Tuning an antibody Fv against a ribonuclease P protein

One arginine stands out at this site, ringed by acidic side chains from the starting antibody. It belongs to the target, the ribonuclease P protein component of an unclassified Anaerolineae bacterium. All structures and binding effects here are predictions from evaluating modelled interfaces, not measurements.

Target: MERRHRLTCSRQFQEVRRRGRSWSHPLLVLLALGNSLPYSRFGFLVGKRIGKAVMRNRVKRWMREAMRSRLADVFPGWDVVLIARAPIVRADLSNIKQALDSLLRQAGLMPEMPKTPHVTK

Starting Fv: VH: QVQLQESGPGLVKPSETLSLTCTVSGGSIRIFEWSWIRQPPGKGLEWIGYIDDFGISDYNPSLKSRVTISVDTAKNQFSLNLNSVTAADTAVYYCARESMHIQGDTDYYEYMDVWGQGTPVTVSS VL: DIVMTQSPLSLPVTPGEPASMSCRSSQSLLASNGNTYLDWYLQKPGQSPQLLIYLASNRFSGVSDRFSGSGSGTNFTLKISRVEAEDVGVYYCMQGLELPETFGPGTKVDIK

A model of the two together, with the target as the first chain:
């Protein structure tokens, strides 16, 4: 993910936490605050309740990968913070992507997609 | 300012269930984690467990078989039930908010930044 | 569970003078991210605990700069540069590295 799309300092994270709106999912919390930029920025927070440092780093990597796959679909002009919840340690990448899609749509940060049945067999 | 207040009966008979409620005022219960902590007379602090606004909880292994923590987001409250109490469960019970501090670029950590006043509970026949 | 110990358990102090107390953990509280997951709380007489220091050395908002925390690994120190009467109470260290969160037994600070 390009540096321009990253929240990188404590002040940026704290502004989103203090002034932003929130949406909750069992795996993730999404916080969002409008910005004045022609692009959106993203931050990923993983707390001690997730587990030890190895697990926290793994979860953070999964969250970044999930967001990277959606970056082109997210509307510009938003600072977005994703916060991991404890149940995420039992989720796979597909579960995390579905949680992220749900949160982005609920927040109005991504277009609604019509549901299309997909049969692989 | 966020304030927490414990409520419940101060006297509970042995073998019965201790039930306490923490009411959150001046702020929302959402997006935070909420803990119960107890302090036996003249002794130190023991973490009991936590719950979040989705009802996801975890407990101290020493109490896990007897404890349930629940949340009611509509009432801005969370609660503690401790089953089959004995005299050893006599303590002051505190509720606390686990708040997030962000330092640097990637990890947050939680600390108990707001505590209730505490409510004494005695287990006696 | 990570066991926390504190010394001394009782610390008589004289106002205006420095004070120091120790905390020790049964395993390292240093995480691979470089943070040390140790917090200090003060419980003044008749009050609930209040946060003083987080991540071993950071003062919580509104805490006097007379308080300082130090240490890493398994050995930690809380210092008060100049004791005041309002500093009386029990000081608890707590590890936040893994669940269950565990507290030390406390150091009771009292005016001599």
């Amino acid at each position: 993910m390009e540096r321009r799309h990253r929240l990188t300092c404590s002040r940026q994270f704290q502004e989103v936490r203090r002034r932003g709106r929130s949406w909750s999912h069992p795996l993730l919390v999404l916080l969002a605050l409008g910005n004045s930029l022609p692009y959106s920025r993203f931050g990923f927070l993983v707390g001690k309740r997730i587990g030890k440092a190895v697990m926290r780093n793994r979860v953070k990597r999964w969250m970044r990968e999930a967001m990277r796959s959606r970056l082109a679909d997210v509307f510009p002009g938003w600072d977005v913070v994703l916060i991991a919840r404890a149940p995420i340690v039992r989720a796979d990448l597909s579960n995390i992507k579905q949680a992220l899609d749900s949160l982005l749509r609920q927040a109005g940060l991504m277009p609604e997609m019509p549901k299309t049945p997909h049969v692989t067999k | 300012q966020v304030q927490l207040q414990e409520s419940g009966p101060g006297l509970v008979k042995p073998s019965e269930t201790l039930s306490l409620t923490c009411t959150v005022s001046g702020g929302s219960i959402r997006i935070f984690e909420w803990s119960w902590i107890r302090q036996p007379p003249g002794k130190g602090l023991e973490w009991i467990g936590y719950i979040d606004d989705f009802g996801i909880s975890d407990y101290n292994p020493s109490l896990k078989s007897r404890v349930t923590i629940s949340v009611d987001t509509a009432k801005n409250q969370f609660s503690l039930n401790l089953n089959s109490v004995t005299a050893a469960d006599t303590a002051v019970y505190y509720c606390a908010r686990e708040s997030m501090h962000i330092q640097g670029d990637t990890d947050y950590y939680e600390y108990m930044d707001v505590w209730g006043q505490g409510t004494p509970v005695t287990v006696s026949s | 569970d990570i066991v926390m110990t504190q010394s001394p358990l009782s610390l008589p102090v004289t106002p205006g003078e420095p004070a120091s107390m120790s905390c020790r953990s049964s395993q390292s509280l240093l995480a691979s991210n470089g943070n040390t997951y140790l917090d200090w709380y003060l419980q003044k007489p008749g009050q609930s605990p209040q946060l003083l220091i987080y991540l071993a050395s950071n003062r919580f908002s509104g805490v006097s700069d007379r308080f300082s925390g130090s240490g890493s690994g398994t050995n930690f120190t809380l210092k008060i540069s100049r004791v005041e009467a309002e500093d009386v109470g029990v000081y608890y260290c707590m590890q936040g590295l893994e669940l269950p969160e565990t507290f030390g037994p406390g150091t009771k600070v009292d005016i001599k």

That arginine is R49. Antibody residues are marked VH or VL and numbered sequentially along each chain; unmarked residues are the target's. Each step edits the baseline, the best design so far.

1. VH F32 grazes R17, VH Y108 lies against L45, V46, G47 and I83, and VH E110 binds R49 and the K48 backbone. What follows from VH F32V, Y108F and E110D? Predicted stability stays about level. VH F108 keeps the patch except I83, while the shorter VH D110 pairs with K48, perhaps trading one salt bridge for another.

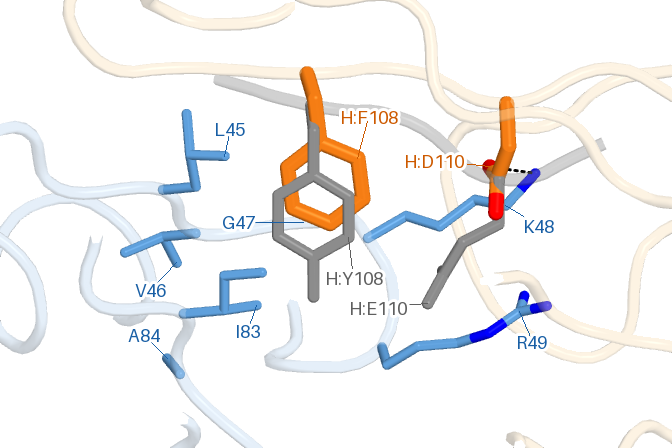
VH Y108F and E110D near L45 to R49, with old side chains gray, new ones orange and target residues blue. The close-ups each come from a single predicted structure, whose polar contacts are dashed; the text goes by what most predictions agree on, which may be fewer bonds.

2. What if VH E33Y and D53Q replace acids paired with R49 and R85, while VH Y108W enlarges the ring against L45? The trio is predicted to destabilize the complex. No reliable pose emerges, so lost charge pairing and crowding remain only possible causes.

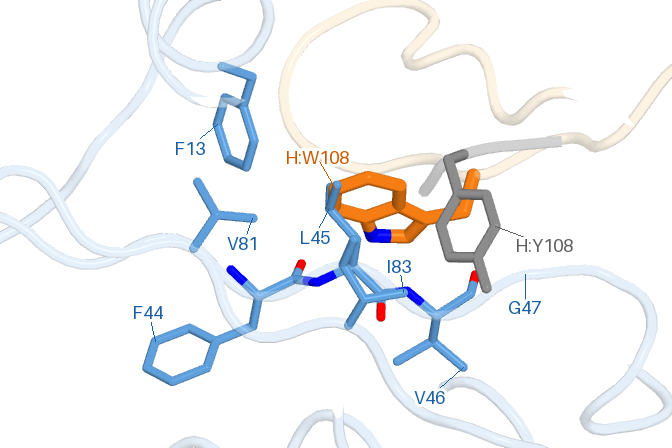
VH Y108W near L45, V46 and I83, with the variant laid onto the earlier pose.

3. VH E98 forms a salt bridge with R49, and VL S32 brushes A53 and N57. How do VH E98Q and VL S32M fare? They are predicted to destabilize the complex, and its arrangement becomes uncertain. Neutralizing a partner of R49 may be responsible, though the longer methionine could also matter.

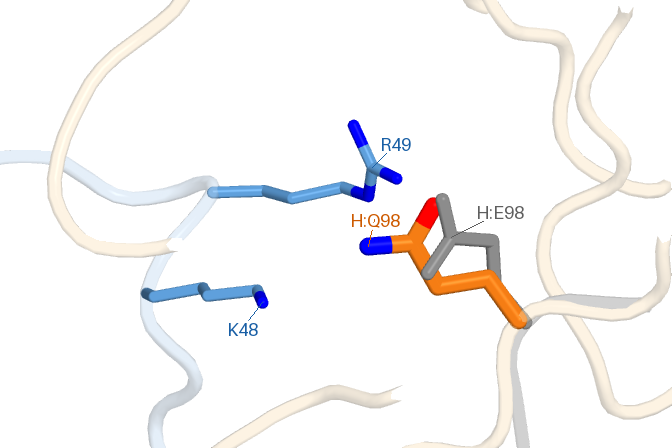
VH E98Q near K48 and R49, with the variant laid onto the earlier pose.

4. What happens when VH E33V removes a charge paired with R49 and VH D105S alters a residue skimming T8 and F13? Predicted stability hardly moves. VH V33 still rests against R49, VH S105 meets T8, and VH E98 gains a salt bridge to K48, which may compensate.

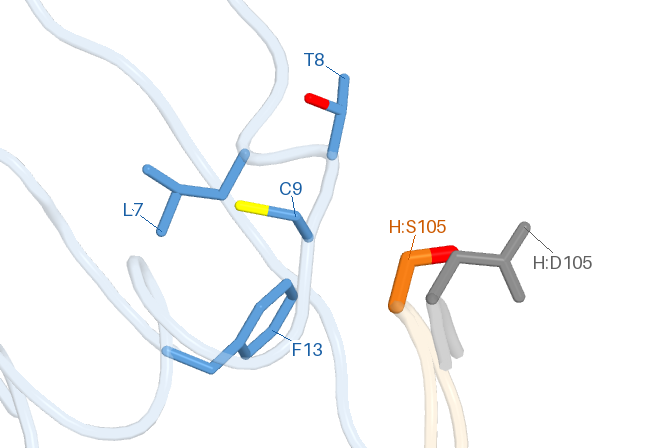
VH D105S beside T8, C9 and F13.

5. VL G96 lies at the edge of K48, and VL E98 leans on K52. What do VL G96Q and E98V do? Together they are predicted to destabilize the complex. Without a dependable pose, contacts cannot explain why, although glycine may allow a loop shape that glutamine resists.

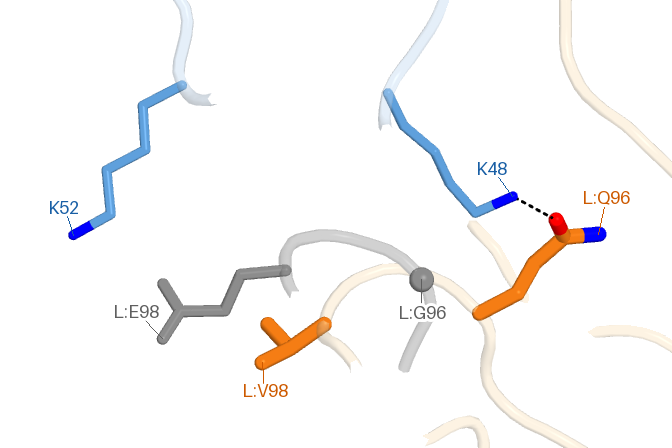
VL G96Q and E98V near K48 and K52.

6. How does VH Y108F, on the L45 patch, combine with VL L99P, where leucine just reaches R49? The complex is predicted to be about as stable as the baseline. VH F108 again loses I83, VL P99 makes no lasting contact, and VH M100 picks up L45. The tyrosine hydroxyl seems dispensable in this setting.

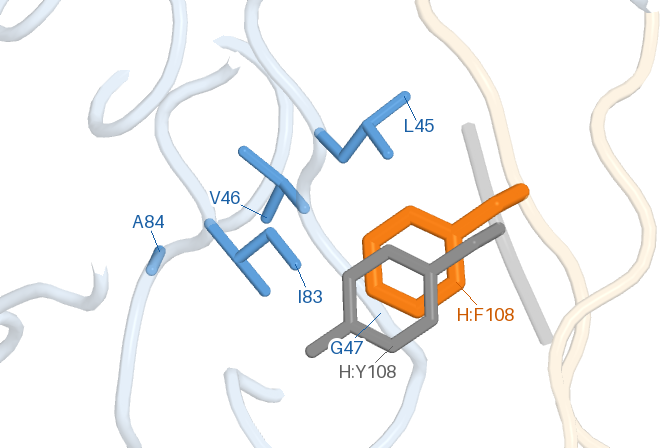
VH Y108F against L45, V46 and G47, with I83 nearby.

7. VH F32 and VL L99 make only glancing contact, with R17 and R49 respectively. What comes of VH F32Y and VL L99D? The pair is predicted to stabilize the complex and becomes the baseline. VH Y32 remains peripheral, whereas VL D99 forms a salt bridge with R49. That charge pair is the likelier reason, though neither edit is tested alone.

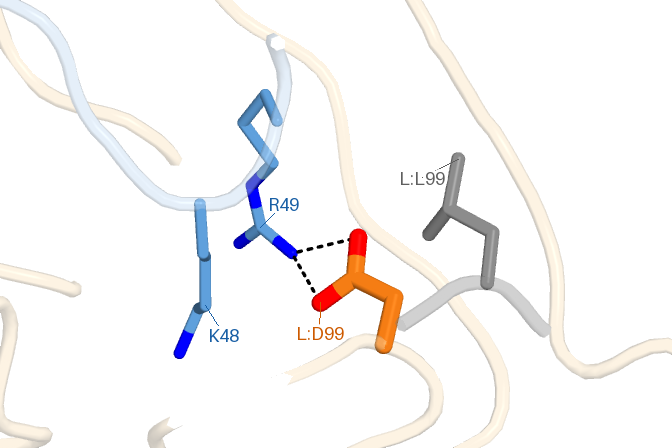
VL L99D beside K48 and R49.

8. VH I31 rests on R17, and VH Y108 now hydrogen-bonds to the G47 backbone as well as covering L45. What is the effect of VH I31F and Y108Q? They are predicted to destabilize the complex, leaving no trustworthy pose. Glutamine may cover the nonpolar patch poorly, or phenylalanine may be too bulky.

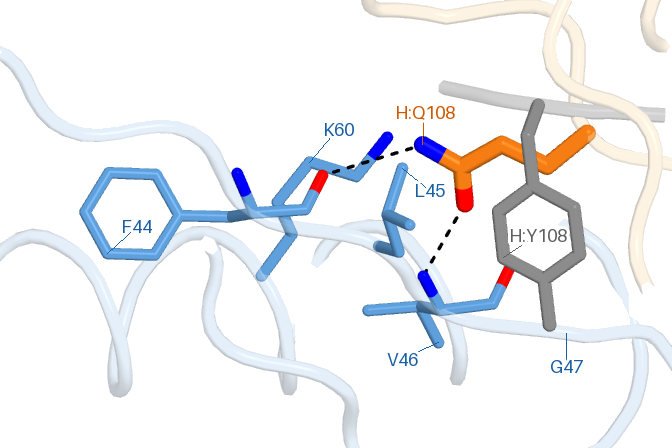
VH Y108Q near L45, V46 and G47.

9. VH I56 sits against P87, and VH D105 now pairs with R6. Where do VH I56S and D105V lead? They are predicted to stabilize the complex greatly, and both enter the baseline. VH S56 retains P87, VH V105 settles against C9 and F13, and VH I31 gains W23, S24 and R85, although VH D107 loses K60. Valine plausibly suits this nonpolar spot better than aspartate or the earlier serine, but the credit is shared.

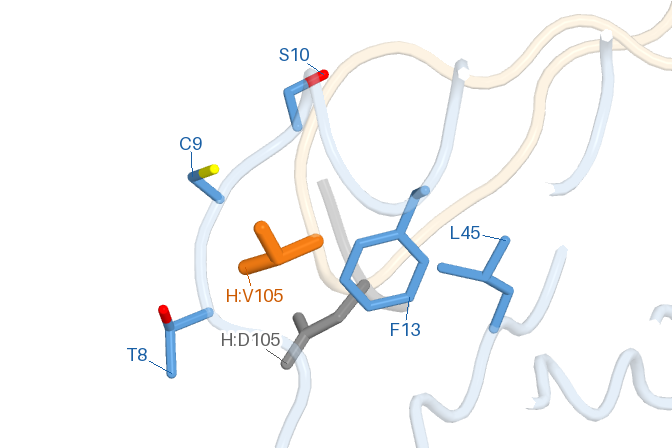
VH D105V near C9 and F13, with the old binder laid onto the new pose.

10. VH D52 pairs with R85, VL D99 now pairs with K48 and R49, and VH Y108 covers the L45 patch, hydrogen-bonding to the V46 and A84 backbone. What about VH D52Q, VH Y108E and VL D99G? These are predicted to destabilize the complex severely. The salt bridges of both aspartates vanish, and VH E108 reaches K60 but gives up G47, I83 and A84. The new charge pair apparently cannot repay those losses.

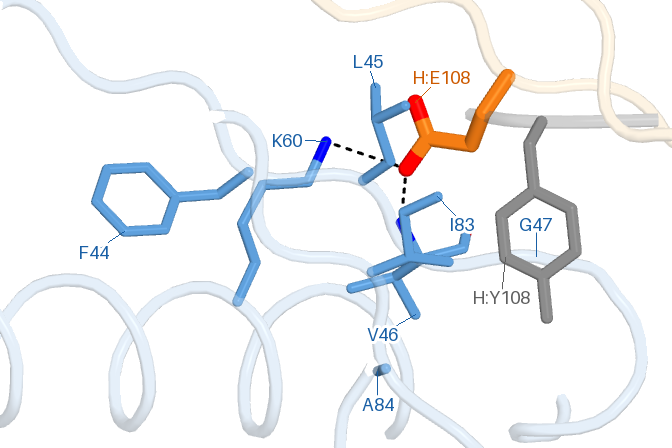
VH Y108E among L45, V46, K60 and I83.

11. VH S99 grazes R17, VH V105 touches C9 and F13, and VH Y108 spans L45 and I83. How does the target receive VH S99R, V105Y and Y108K? A large destabilization of the complex is predicted. VH Y105 adds contact with T8, but VH R99 sits close to the like-charged R17, and VH K108 loses the backbone hydrogen bonds. Extra positive charge probably suits this basic surface badly.

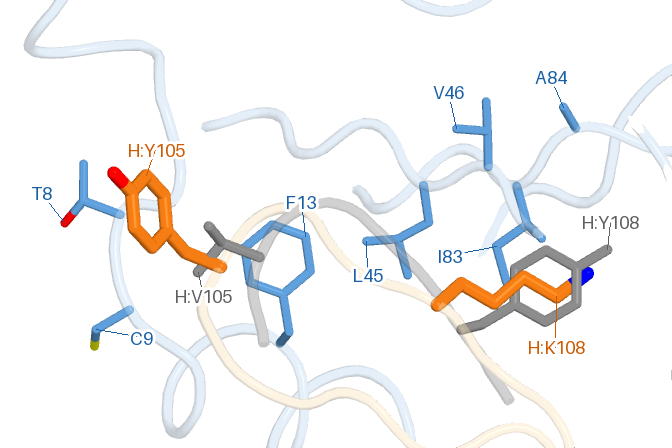
VH Y108K and V105Y near L45, I83, C9 and F13.

12. VH D52 binds R85, VH F54 covers S24, H25 and P26, and VH Q103 skims S10 and Q14. What results from VH D52T, F54V and Q103W? The set is predicted to destabilize the complex. VH T52 touches R85 without a salt bridge, VH V54 misses H25, and VH W103 finds no consistent partner. Lost charge and reduced coverage may both contribute.

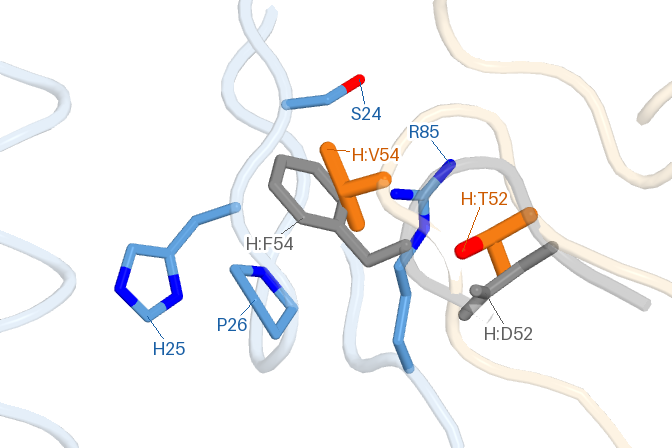
VH F54V and D52T near S24, H25, P26 and R85.

13. VH I31 lies across S22, W23, S24 and V29, with VH F54 on S24 to P26 and VH Y108 on the L45 patch. What do VH I31N, F54V and Y108H bring? They are predicted to destabilize the complex sharply. VH N31 has only a hydrogen bond to S22, VH V54 shifts to R85, and VH H108 holds just L45 and V46. Thinner packing across the site is the probable cause.

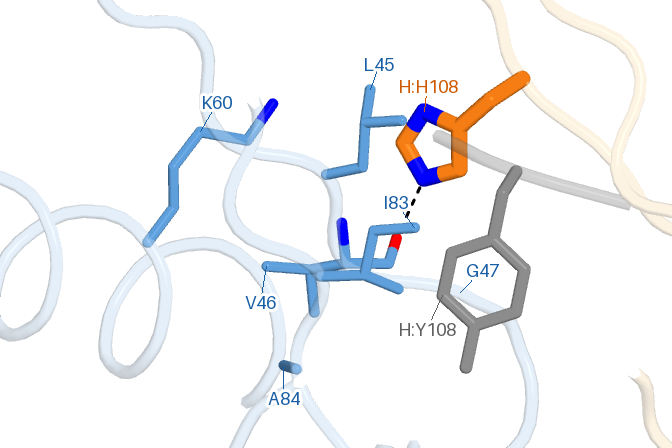
VH Y108H near L45, V46, G47 and I83.

14. VH E33 and VH D52 pair with R49 and R85 respectively. How do VH E33D and D52Y compare? They are predicted to destabilize the complex. VH D33 preserves its salt bridge, while VH Y52 exchanges its own for packing against P26, R85 and P87 and a hydrogen bond to the P26 backbone. This suggests that charge matters more than contact area here.

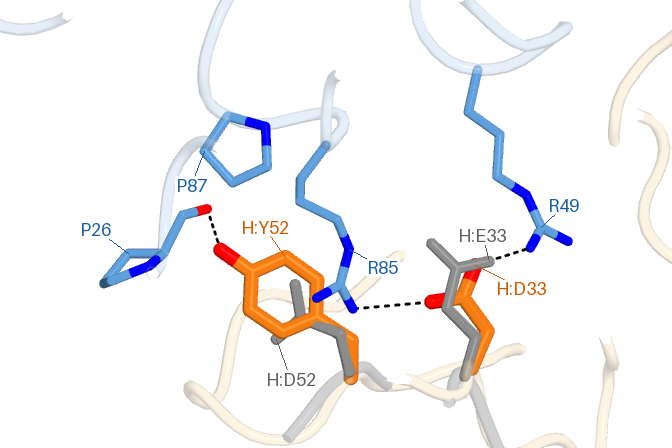
VH D52Y and E33D near P26, R85, P87 and R49.

15. VH E33 binds R49, VH M100 touches I83 and hydrogen-bonds through its backbone to R17, and VL E101 pairs with K48 and R49. What is the effect of VH E33D, VH M100I and VL E101L? The combination is predicted to stabilize the complex and becomes the baseline. VH D33 keeps its salt bridge and VH I100 keeps both partners, while VL L101 only brushes K48 and R49. The contacts do not explain the gain, though less crowding among acids is one possibility.

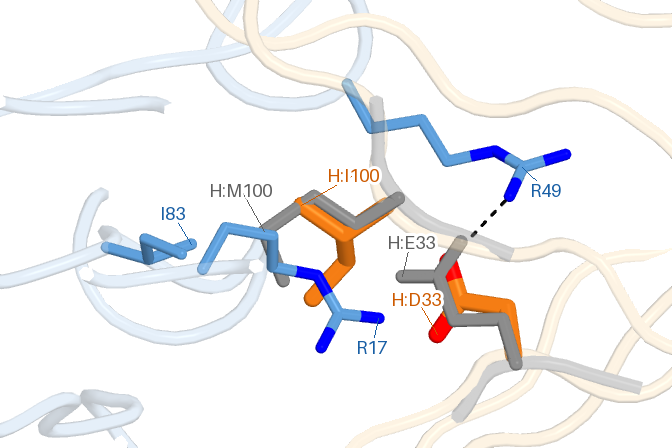
VH M100I and E33D near R17, I83 and R49.

The best design overall comes from step 15 and is predicted to form a much more stable complex than the start. It carries VH F32Y, E33D, I56S, M100I and D105V, plus VL L99D and E101L.

Final Fv: VH: QVQLQESGPGLVKPSETLSLTCTVSGGSIRIYDWSWIRQPPGKGLEWIGYIDDFGSSDYNPSLKSRVTISVDTAKNQFSLNLNSVTAADTAVYYCARESIHIQGVTDYYEYMDVWGQGTPVTVSS VL: DIVMTQSPLSLPVTPGEPASMSCRSSQSLLASNGNTYLDWYLQKPGQSPQLLIYLASNRFSGVSDRFSGSGSGTNFTLKISRVEAEDVGVYYCMQGLEDPLTFGPGTKVDIK

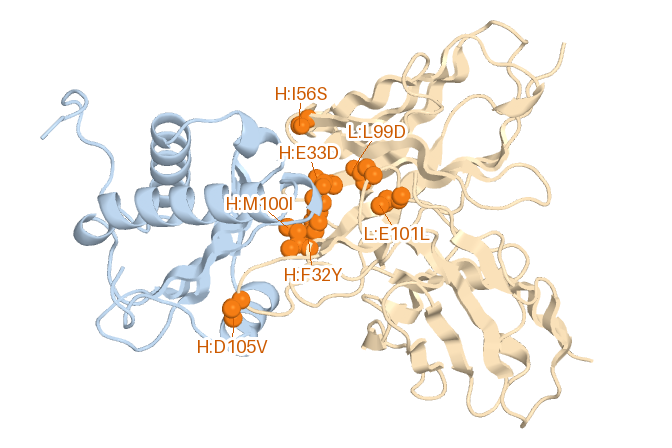
The whole final complex, with the target pale blue, the binder pale orange and side chains that differ from the start as orange spheres.

The predictions favor acids facing the target's arginines: VH D33, VH E98, VH E110 and VL D99 around R49, and VH D52 and D53 at R85. Not every acid is needed, since VH E33 and VL E101 can each be neutralized in some combinations.

Elsewhere they favor nonpolar packing: tyrosine or phenylalanine at VH 108 over L45 to G47, valine at VH 105 against C9 and F13, phenylalanine at VH 54 over S24 to P26, and isoleucine at VH 31 against S22 and V29. Because the edits come in groups, each preference is an inference. On that evidence, avoid added positive charge near R17, removal of the acid at VH 52, and charged, strongly polar or oversized replacements at VH 108.